Biochemist: Which surface does this nanobody cover on its target, a DUF1801 domain-containing protein from Planctomycetota?

The target sequence is MAKAVLKSAKTKASVASFVNKQSPQQKKESKALVKIMREVTGSKPAMWGESLIGFGDVHLKYASGRELDWFKIGFSPRKNNLSLYVLCESPLVDSLLNQLGPHKRGKGCLYIRSLDIIDLTVLEKIIKLASKFKKGGCV

The starting nanobody is QVQLQESGGGLVQAGGSLRLSCAASGNISISEGFGWYRQAPGKEREFVAAISSDDSPAYADSVKGRFTISRDNAKNTVYLQMNSLKPEDTAVYYCASRGNRYWGQGTQVTVSS

In silico complex, binder last:
């Protein structure tokens, strides 16, 4: 079954401990993303599931009647990429993605290989946009 | 201060080829991530191709299979080989380095139908 259907819950696990266990490159990238997302949201990071770092808290209700507690924005370092939970349903997103650099997109998710080949100024704009309008991630 | 200098643009017929060069100088290291972007009149700048510090390339879907990014560390130069050019590729092409902190001045590519 696809990973996108799995739910993750907020945990009490240490974000610092998780970040310090990553490869040197992913540790550096994770620290940069934590700084940006903490500043943009005003929220402390929290672990969701085993590998998601989320900022803020939202309650989502879907047309199906399904309800979910989730983070406002967040990210997960993966083996071969970064999963960024920063896409919102805004027409401005497409223009920013065309300027960003190499990526793939899913429902509410942005996938990039590394921060060194994308426009960090554009990424910060995407993060700021998501913090204002985003009601959830890839859920 | 000397930074990034693009060259190799020009006028070419559809189906033709051009090779763009981006010479890095000063305090810019060619061994870092680099990218090519383009901007057509009246449009926002868009991503074309990137090469990471480990030489792994990435491409926009619109150019994949037609364009090839590469670099030559000995010459401090990044290249964009553009084949099977289309009128839609007409734009000013810019190179950028290190998370897009440095940009060249751009070189014009015009593809006639």
């Amino acid at each position: 079954m696809a990973k996108a259907v799995l739910k993750s819950a907020k945990t009490k696990a240490s974000v610092a401990s998780f970040v310090n266990k990553q490869s040197p490159q992913q540790k550096k990238e994770s620290k940069a993303l934590v700084k940006i997302m903490r500043e943009v949201t005003g929220s402390k990071p929290a672990m969701w599931g085993e590998s998601l770092i989320g900022f803020g808290d939202v309650h989502l209700k879907y047309a199906s009647g399904r309800e979910l507690d989730w983070f406002k924005i967040g990210f997960s370092p993966r083996k071969n990429n970064l999963s960024l939970y920063v896409l919102c349903e805004s027409p401005l997103v497409d223009s920013l993605l065309n300027q960003l650099g190499p990526h793939k997109r899913g429902k509410g998710c942005l996938y990039i290989r590394s921060l060194d080949i994308i426009d960090l100024t554009v990424l910060e704009k995407i993060i700021k946009l998501a913090s204002k309008f985003k009601k959830g991630g890839c859920v | 201060q000397v930074q990034l200098q693009e060259s190799g643009g020009g006028l070419v017929q559809a189906g033709g080829s051009l090779r763009l060069s981006c010479a890095a100088s000063g305090n810019i290291s060619i061994s870092e991530g680099f990218g090519w972007y383009r901007q057509a009149p009246g449009k926002e700048r868009e991503f074309v191709a990137a090469i990471s510090s480990d030489d792994s390339p990435a491409y926009a879907d619109s150019v994949k299979g037609r364009f090839t990014i590469s670099r030559d560390n000995a010459k401090n130069t990044v290249y964009l080989q553009m084949n099977s050019l289309k009128p839609e590729d007409t734009a000013v092409y810019y190179c950028a380095s290190r998370g897009n902190r440095y940009w060249g001045q751009g070189t014009q590519v015009t593809v006639s139908s």

Structural biologist: It covers a patch of helix and loop. The structures are models of the complex, and every binding outcome is a prediction drawn from them, with nothing measured. Numbering runs sequentially along each chain, without an antibody scheme.

On one side, the binder's framework meets the target through E44, which hydrogen-bonds to target S95 and Q99, and F47, which makes a backbone hydrogen bond with N98 and rests against G101 and P102. On the other, CDR2 and CDR3 reach a target loop carrying R113, D116 and D119. This design is the baseline until a swap improves on it.

Biochemist: Binder P57, in CDR2, only grazes target R113. What does P57→G do to the strength of the complex?

Structural biologist: It is predicted to weaken it greatly, and the model no longer places the binder with confidence. Proline restricts the backbone while glycine frees it, so P57 probably holds CDR2 in shape. The proline stays.

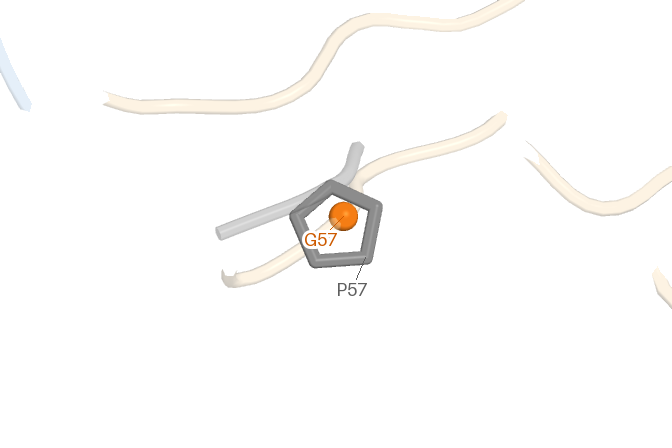
The P57→G site, with no target residue close enough to draw; close-ups show the old side chain in gray, the new one in orange and target residues in blue. Here and below, any dashes link polar atoms that lie close in one sampled model; the text counts only contacts that most of the models share.

Biochemist: Next door, binder S56 has a backbone hydrogen bond to target R113. Does the binder bind better with S56→E?

Structural biologist: No, predicted binding is about the same. The glutamate lies against R113 and forms a salt bridge, but the backbone bond is gone, so the exchange may simply be even. The baseline keeps serine.

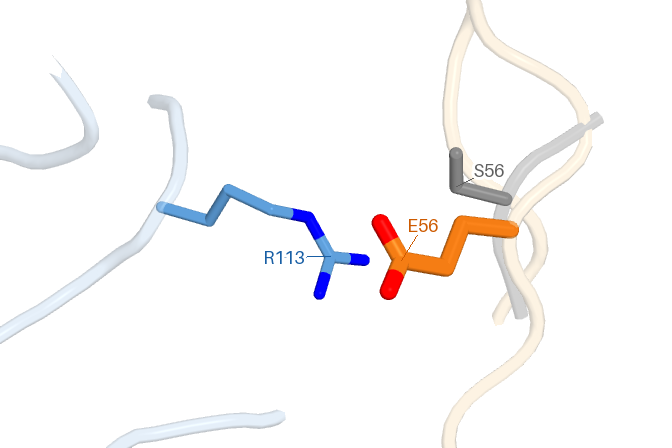
The S56→E swap beside target R113.

Biochemist: E32, in the binder's CDR1, has no steady contact with the target. Should E32→T go into the affinity-maturation round?

Structural biologist: Yes, it is predicted to boost binding, and it joins the baseline. The threonine itself just brushes target D116. Elsewhere, binder D54 gains a salt bridge with R113, S56 a hydrogen bond to R113, and N100 one to the backbone of I118. Removing a negative charge near D116 plausibly lets the loops settle against the target.

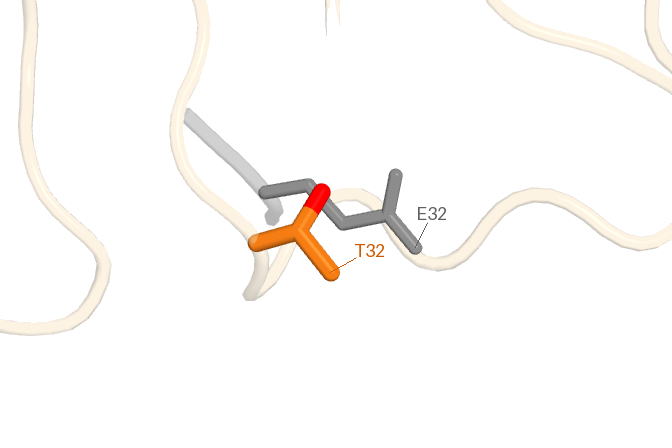
The E32→T site, with no target residue near enough to be drawn.

Biochemist: Binder G33 hydrogen-bonds through its backbone to target D116. What do you predict for complex formation with G33→K?

Structural biologist: It is predicted to be strongly disfavoured, with no reliable pose. Lysine might seem a natural partner for aspartate, but a backbone contact this close probably leaves no room for a long side chain. G33 is retained.

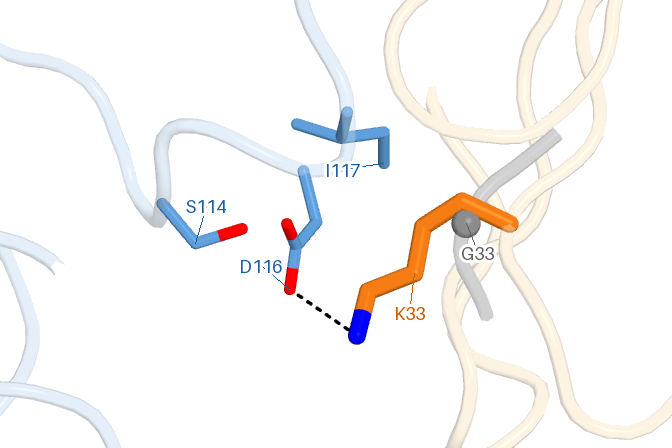
The G33→K swap with target S114, D116 and I117.

Biochemist: Binder D54, in CDR2, now has that salt bridge with target R113. How does D54→L affect the strength of the complex?

Structural biologist: The prediction is a much weaker complex, whose arrangement becomes uncertain. Leucine cannot pair with arginine's charge, and losing that pairing is the likely cause. The aspartate remains.

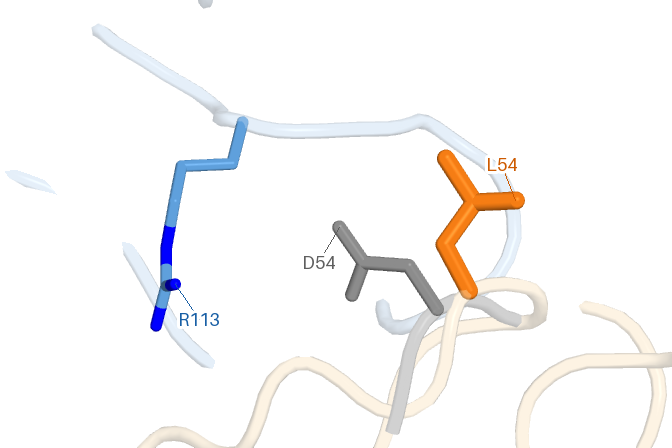
The D54→L swap next to target R113.

Biochemist: Also in CDR2, binder A58 rests on target P102. Is binding any better with A58→Y?

Structural biologist: Yes, it is predicted to be better. The tyrosine keeps P102 and reaches R113 and I117 as well. A broad aromatic ring suits the nonpolar surfaces of proline and isoleucine and can lie along an arginine. That added packing seems to outweigh the loss of the hydrogen bonds from S56 to R113 and from N100 to I118. The baseline is now E32→T/A58→Y.

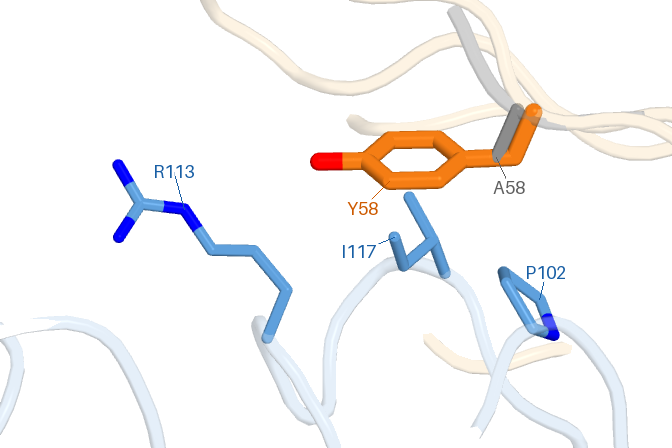
The A58→Y swap among target P102, R113 and I117.

Biochemist: Binder S52, in the same loop, makes only glancing contact with target I117. Does S52→G belong in affinity maturation?

Structural biologist: It is optional, since predicted binding is essentially unaffected. Glycine grazes I117 just as serine does, which suggests the hydroxyl contributes little. The baseline does not change.

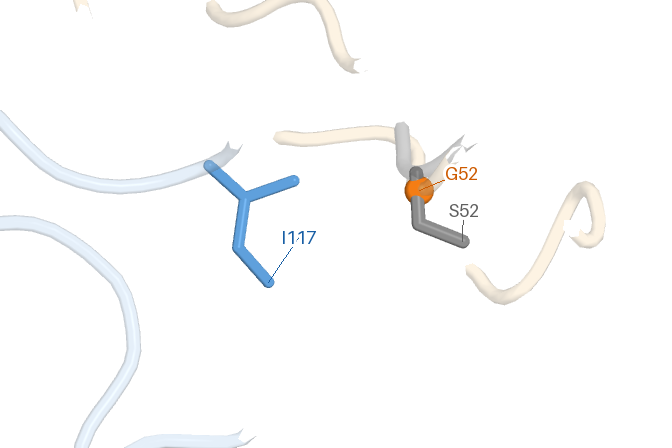
The S52→G swap near target I117.

Biochemist: In CDR3, binder R98 lightly touches target D116. What is the forecast for complex formation with R98→S?

Structural biologist: It is predicted to be disfavoured, so arginine stays. Serine makes the same light touch, and the contacts don't explain the drop. Perhaps a long, positive side chain helps near the acidic D116 without forming a steady salt bridge.

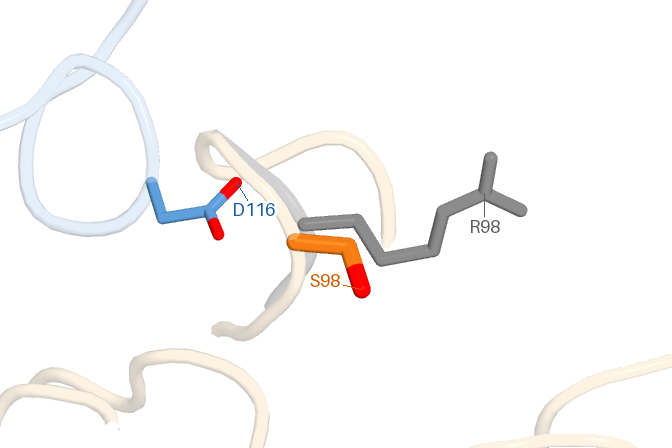
The R98→S swap with target D116.

Biochemist: Binder N100, also in CDR3, sits against target I118 and D119. What does N100→R do to the complex?

Structural biologist: It weakens it in the prediction. Arginine forms a salt bridge with D119 and lies against it, but loses the packing with I118. I suspect the extra bulk costs more here than the charge pair returns. The swap is left out.

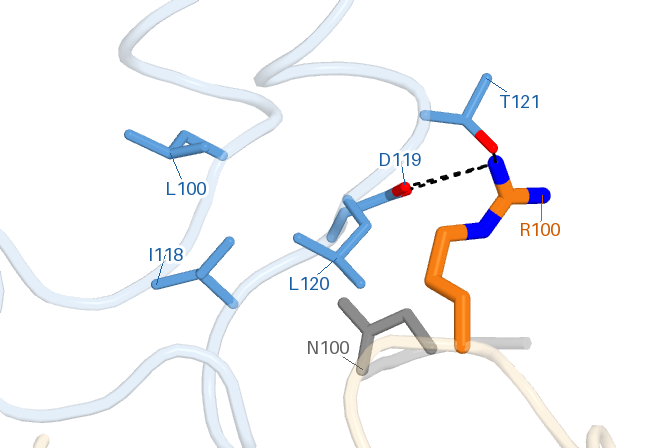
The N100→R swap with target L100, I118, D119, L120 and T121.

Biochemist: Binder R101 follows it and has no lasting target contact. Does the nanobody bind better with R101→K?

Structural biologist: No, about the same is expected. Lysine keeps the charge and likewise finds no steady partner, so the interface probably sees little difference. The baseline keeps R101.

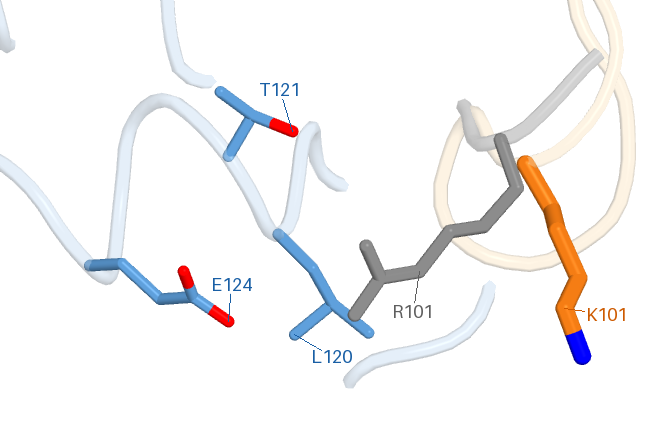
The R101→K swap with target L120, T121 and E124.

Biochemist: Back to binder R98, with its light touch on target D116. Should R98→V go into the maturation round?

Structural biologist: No, it is predicted to undermine binding severely. Valine still grazes D116, so again the contacts say little. Like serine, it lacks arginine's length and charge, and its branching close to the backbone may also distort CDR3.

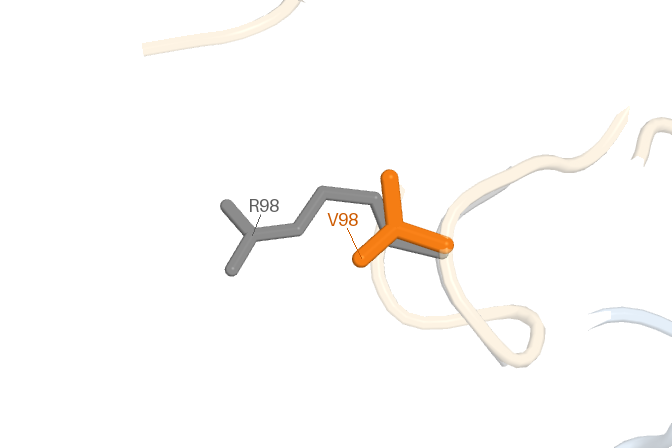
The R98→V site, with no target residue within drawing distance.

Biochemist: I30, in the binder's CDR1, makes no consistent contact with the target. How would complex formation respond to I30→S?

Structural biologist: It is predicted to be about unchanged. Serine doesn't engage the target either, so this position appears to lie outside the working interface. Isoleucine stays.

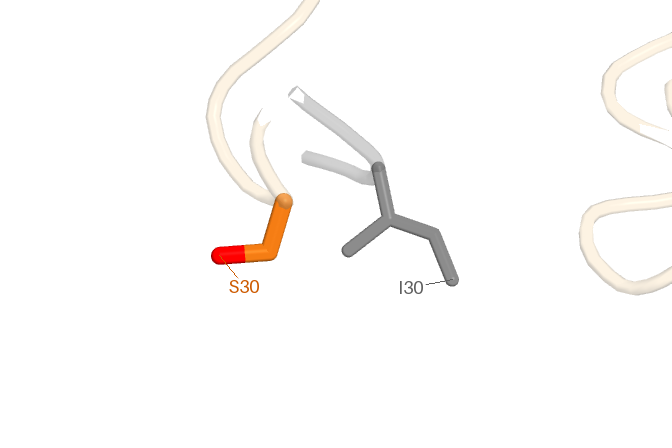
The I30→S site, with the old binder laid onto the new pose and no target residue close enough to show.

Biochemist: Binder N100 still lies against target I118 and D119. What does N100→G do to the strength of the complex?

Structural biologist: It is predicted to strengthen it. Glycine only skims I118, but the binder's framework Y37 gains a hydrogen bond to the backbone of D119. Taken with the arginine result, this suggests that having no side chain here lets the target loop nestle against the framework. The baseline becomes E32→T/A58→Y/N100→G.

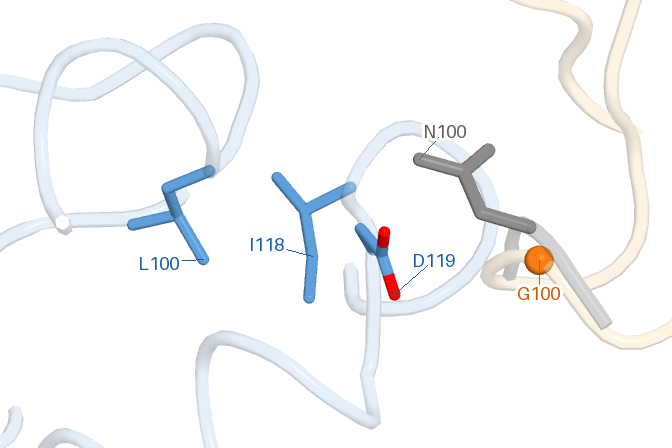
The N100→G swap with target L100, I118 and D119.

Biochemist: Its CDR3 neighbour G99 makes backbone-to-backbone hydrogen bonds with target D116 and L120. Does G99→Y give better binding?

Structural biologist: No, predicted binding is worse. Tyrosine packs against L115, D116 and L120, and binder E44 gains hydrogen bonds to S95 and Q99. However, while the backbone bond with L120 survives, the one with D116 is lost. The ring probably disturbs a close backbone fit that glycine allows, so G99 is kept.

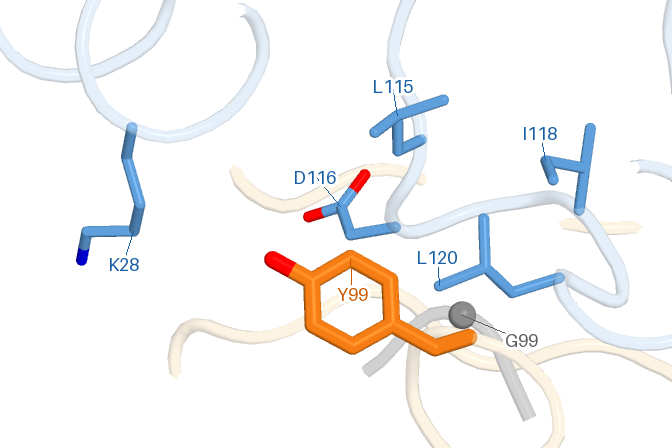
The G99→Y swap with target K28, L115, D116, I118 and L120.

Biochemist: Binder Y58 lies across target P102, R113 and I117. Would you take Y58→L into affinity maturation?

Structural biologist: No, the predicted loss of binding is large. Leucine keeps P102 and R113 but misses I117, and the binder shifts. Its S53 gains hydrogen bonds to D116 and its D54 meets Q25, while G33 loses its bond to D116 and Y37 loses those to the L100 and D119 backbones. The ring's reach and flat shape seem to hold the pose in a way leucine cannot. Tyrosine stays.

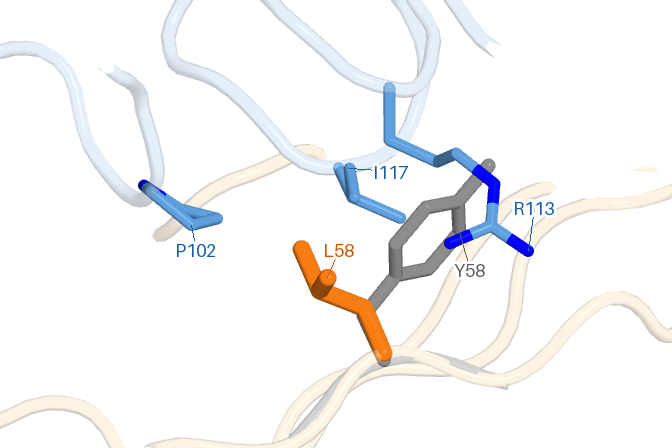
The Y58→L swap with target P102, R113 and I117, the old binder laid onto the new pose.

Biochemist: In this baseline, binder R98 sits close to a like charge, target K28. What do you predict for complex formation with R98→K?

Structural biologist: It is predicted to be largely unaffected, and the baseline keeps arginine. Lysine lightly touches D116. Since serine and valine fare worse and lysine holds level, length, positive charge or both probably matter here, despite the nearby K28.

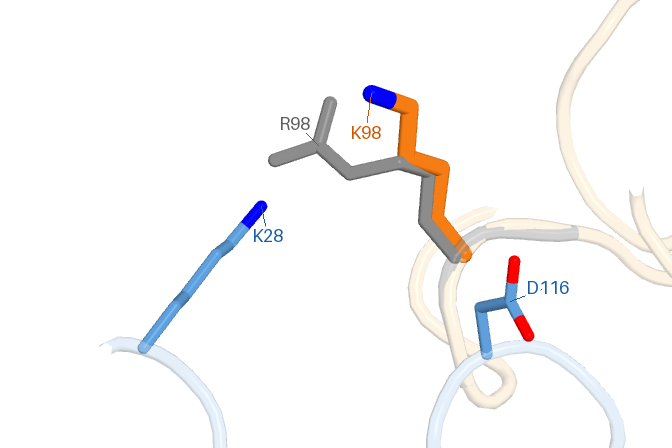
The R98→K swap with target K28 and D116.

Biochemist: Which design comes out best overall?

Structural biologist: E32→T/A58→Y/N100→G, which has a confidently modelled interface and is predicted to bind far better than the starting nanobody.

Its sequence is QVQLQESGGGLVQAGGSLRLSCAASGNISISTGFGWYRQAPGKEREFVAAISSDDSPYYADSVKGRFTISRDNAKNTVYLQMNSLKPEDTAVYYCASRGGRYWGQGTQVTVSS

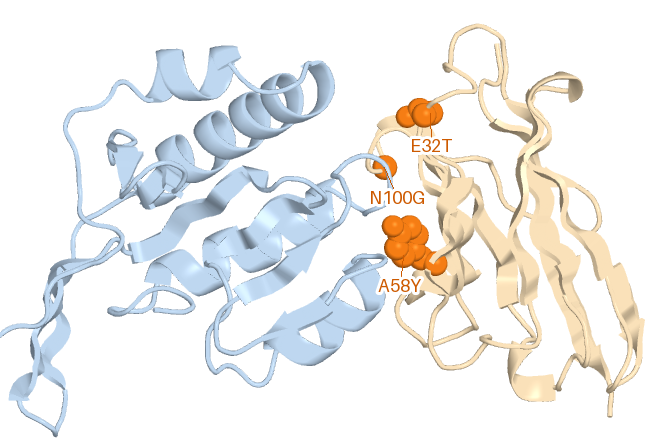
The whole final complex, with the target in pale blue, the binder in pale orange and the side chains that differ from the start as orange spheres.

Biochemist: So what does this target want from a binder?

Structural biologist: The predictions favor a close backbone fit along the target's D116 to L120 stretch. Binder G33 bonds to D116 and G99 to D116 and L120, while glycine at 100 seems to make room. At 32 they prefer threonine, which hydrogen-bonds to D116 in the final model, over glutamate.

In CDR2 they favor an acidic 54 paired with target R113, proline at 57, and tyrosine at 58 spanning P102, R113 and I117, with A50 also against P102. Position 98 does best with a long, basic side chain.

The framework contributes too, although no swap tests it. Binder Y37 bonds to the target's L100 and D119 backbones, R45 forms a salt bridge with D119, E44 rests on Q99, and F47 bonds to N98 and covers G101 and P102.

The swaps tried at 30, 52, 56 and 101 make little predicted difference. The models argue against bulk at 33, 99 and 100, even when it offers a complementary charge, and against giving up the proline at 57, the charge at 54, the ring at 58 or the long, basic side chain at 98.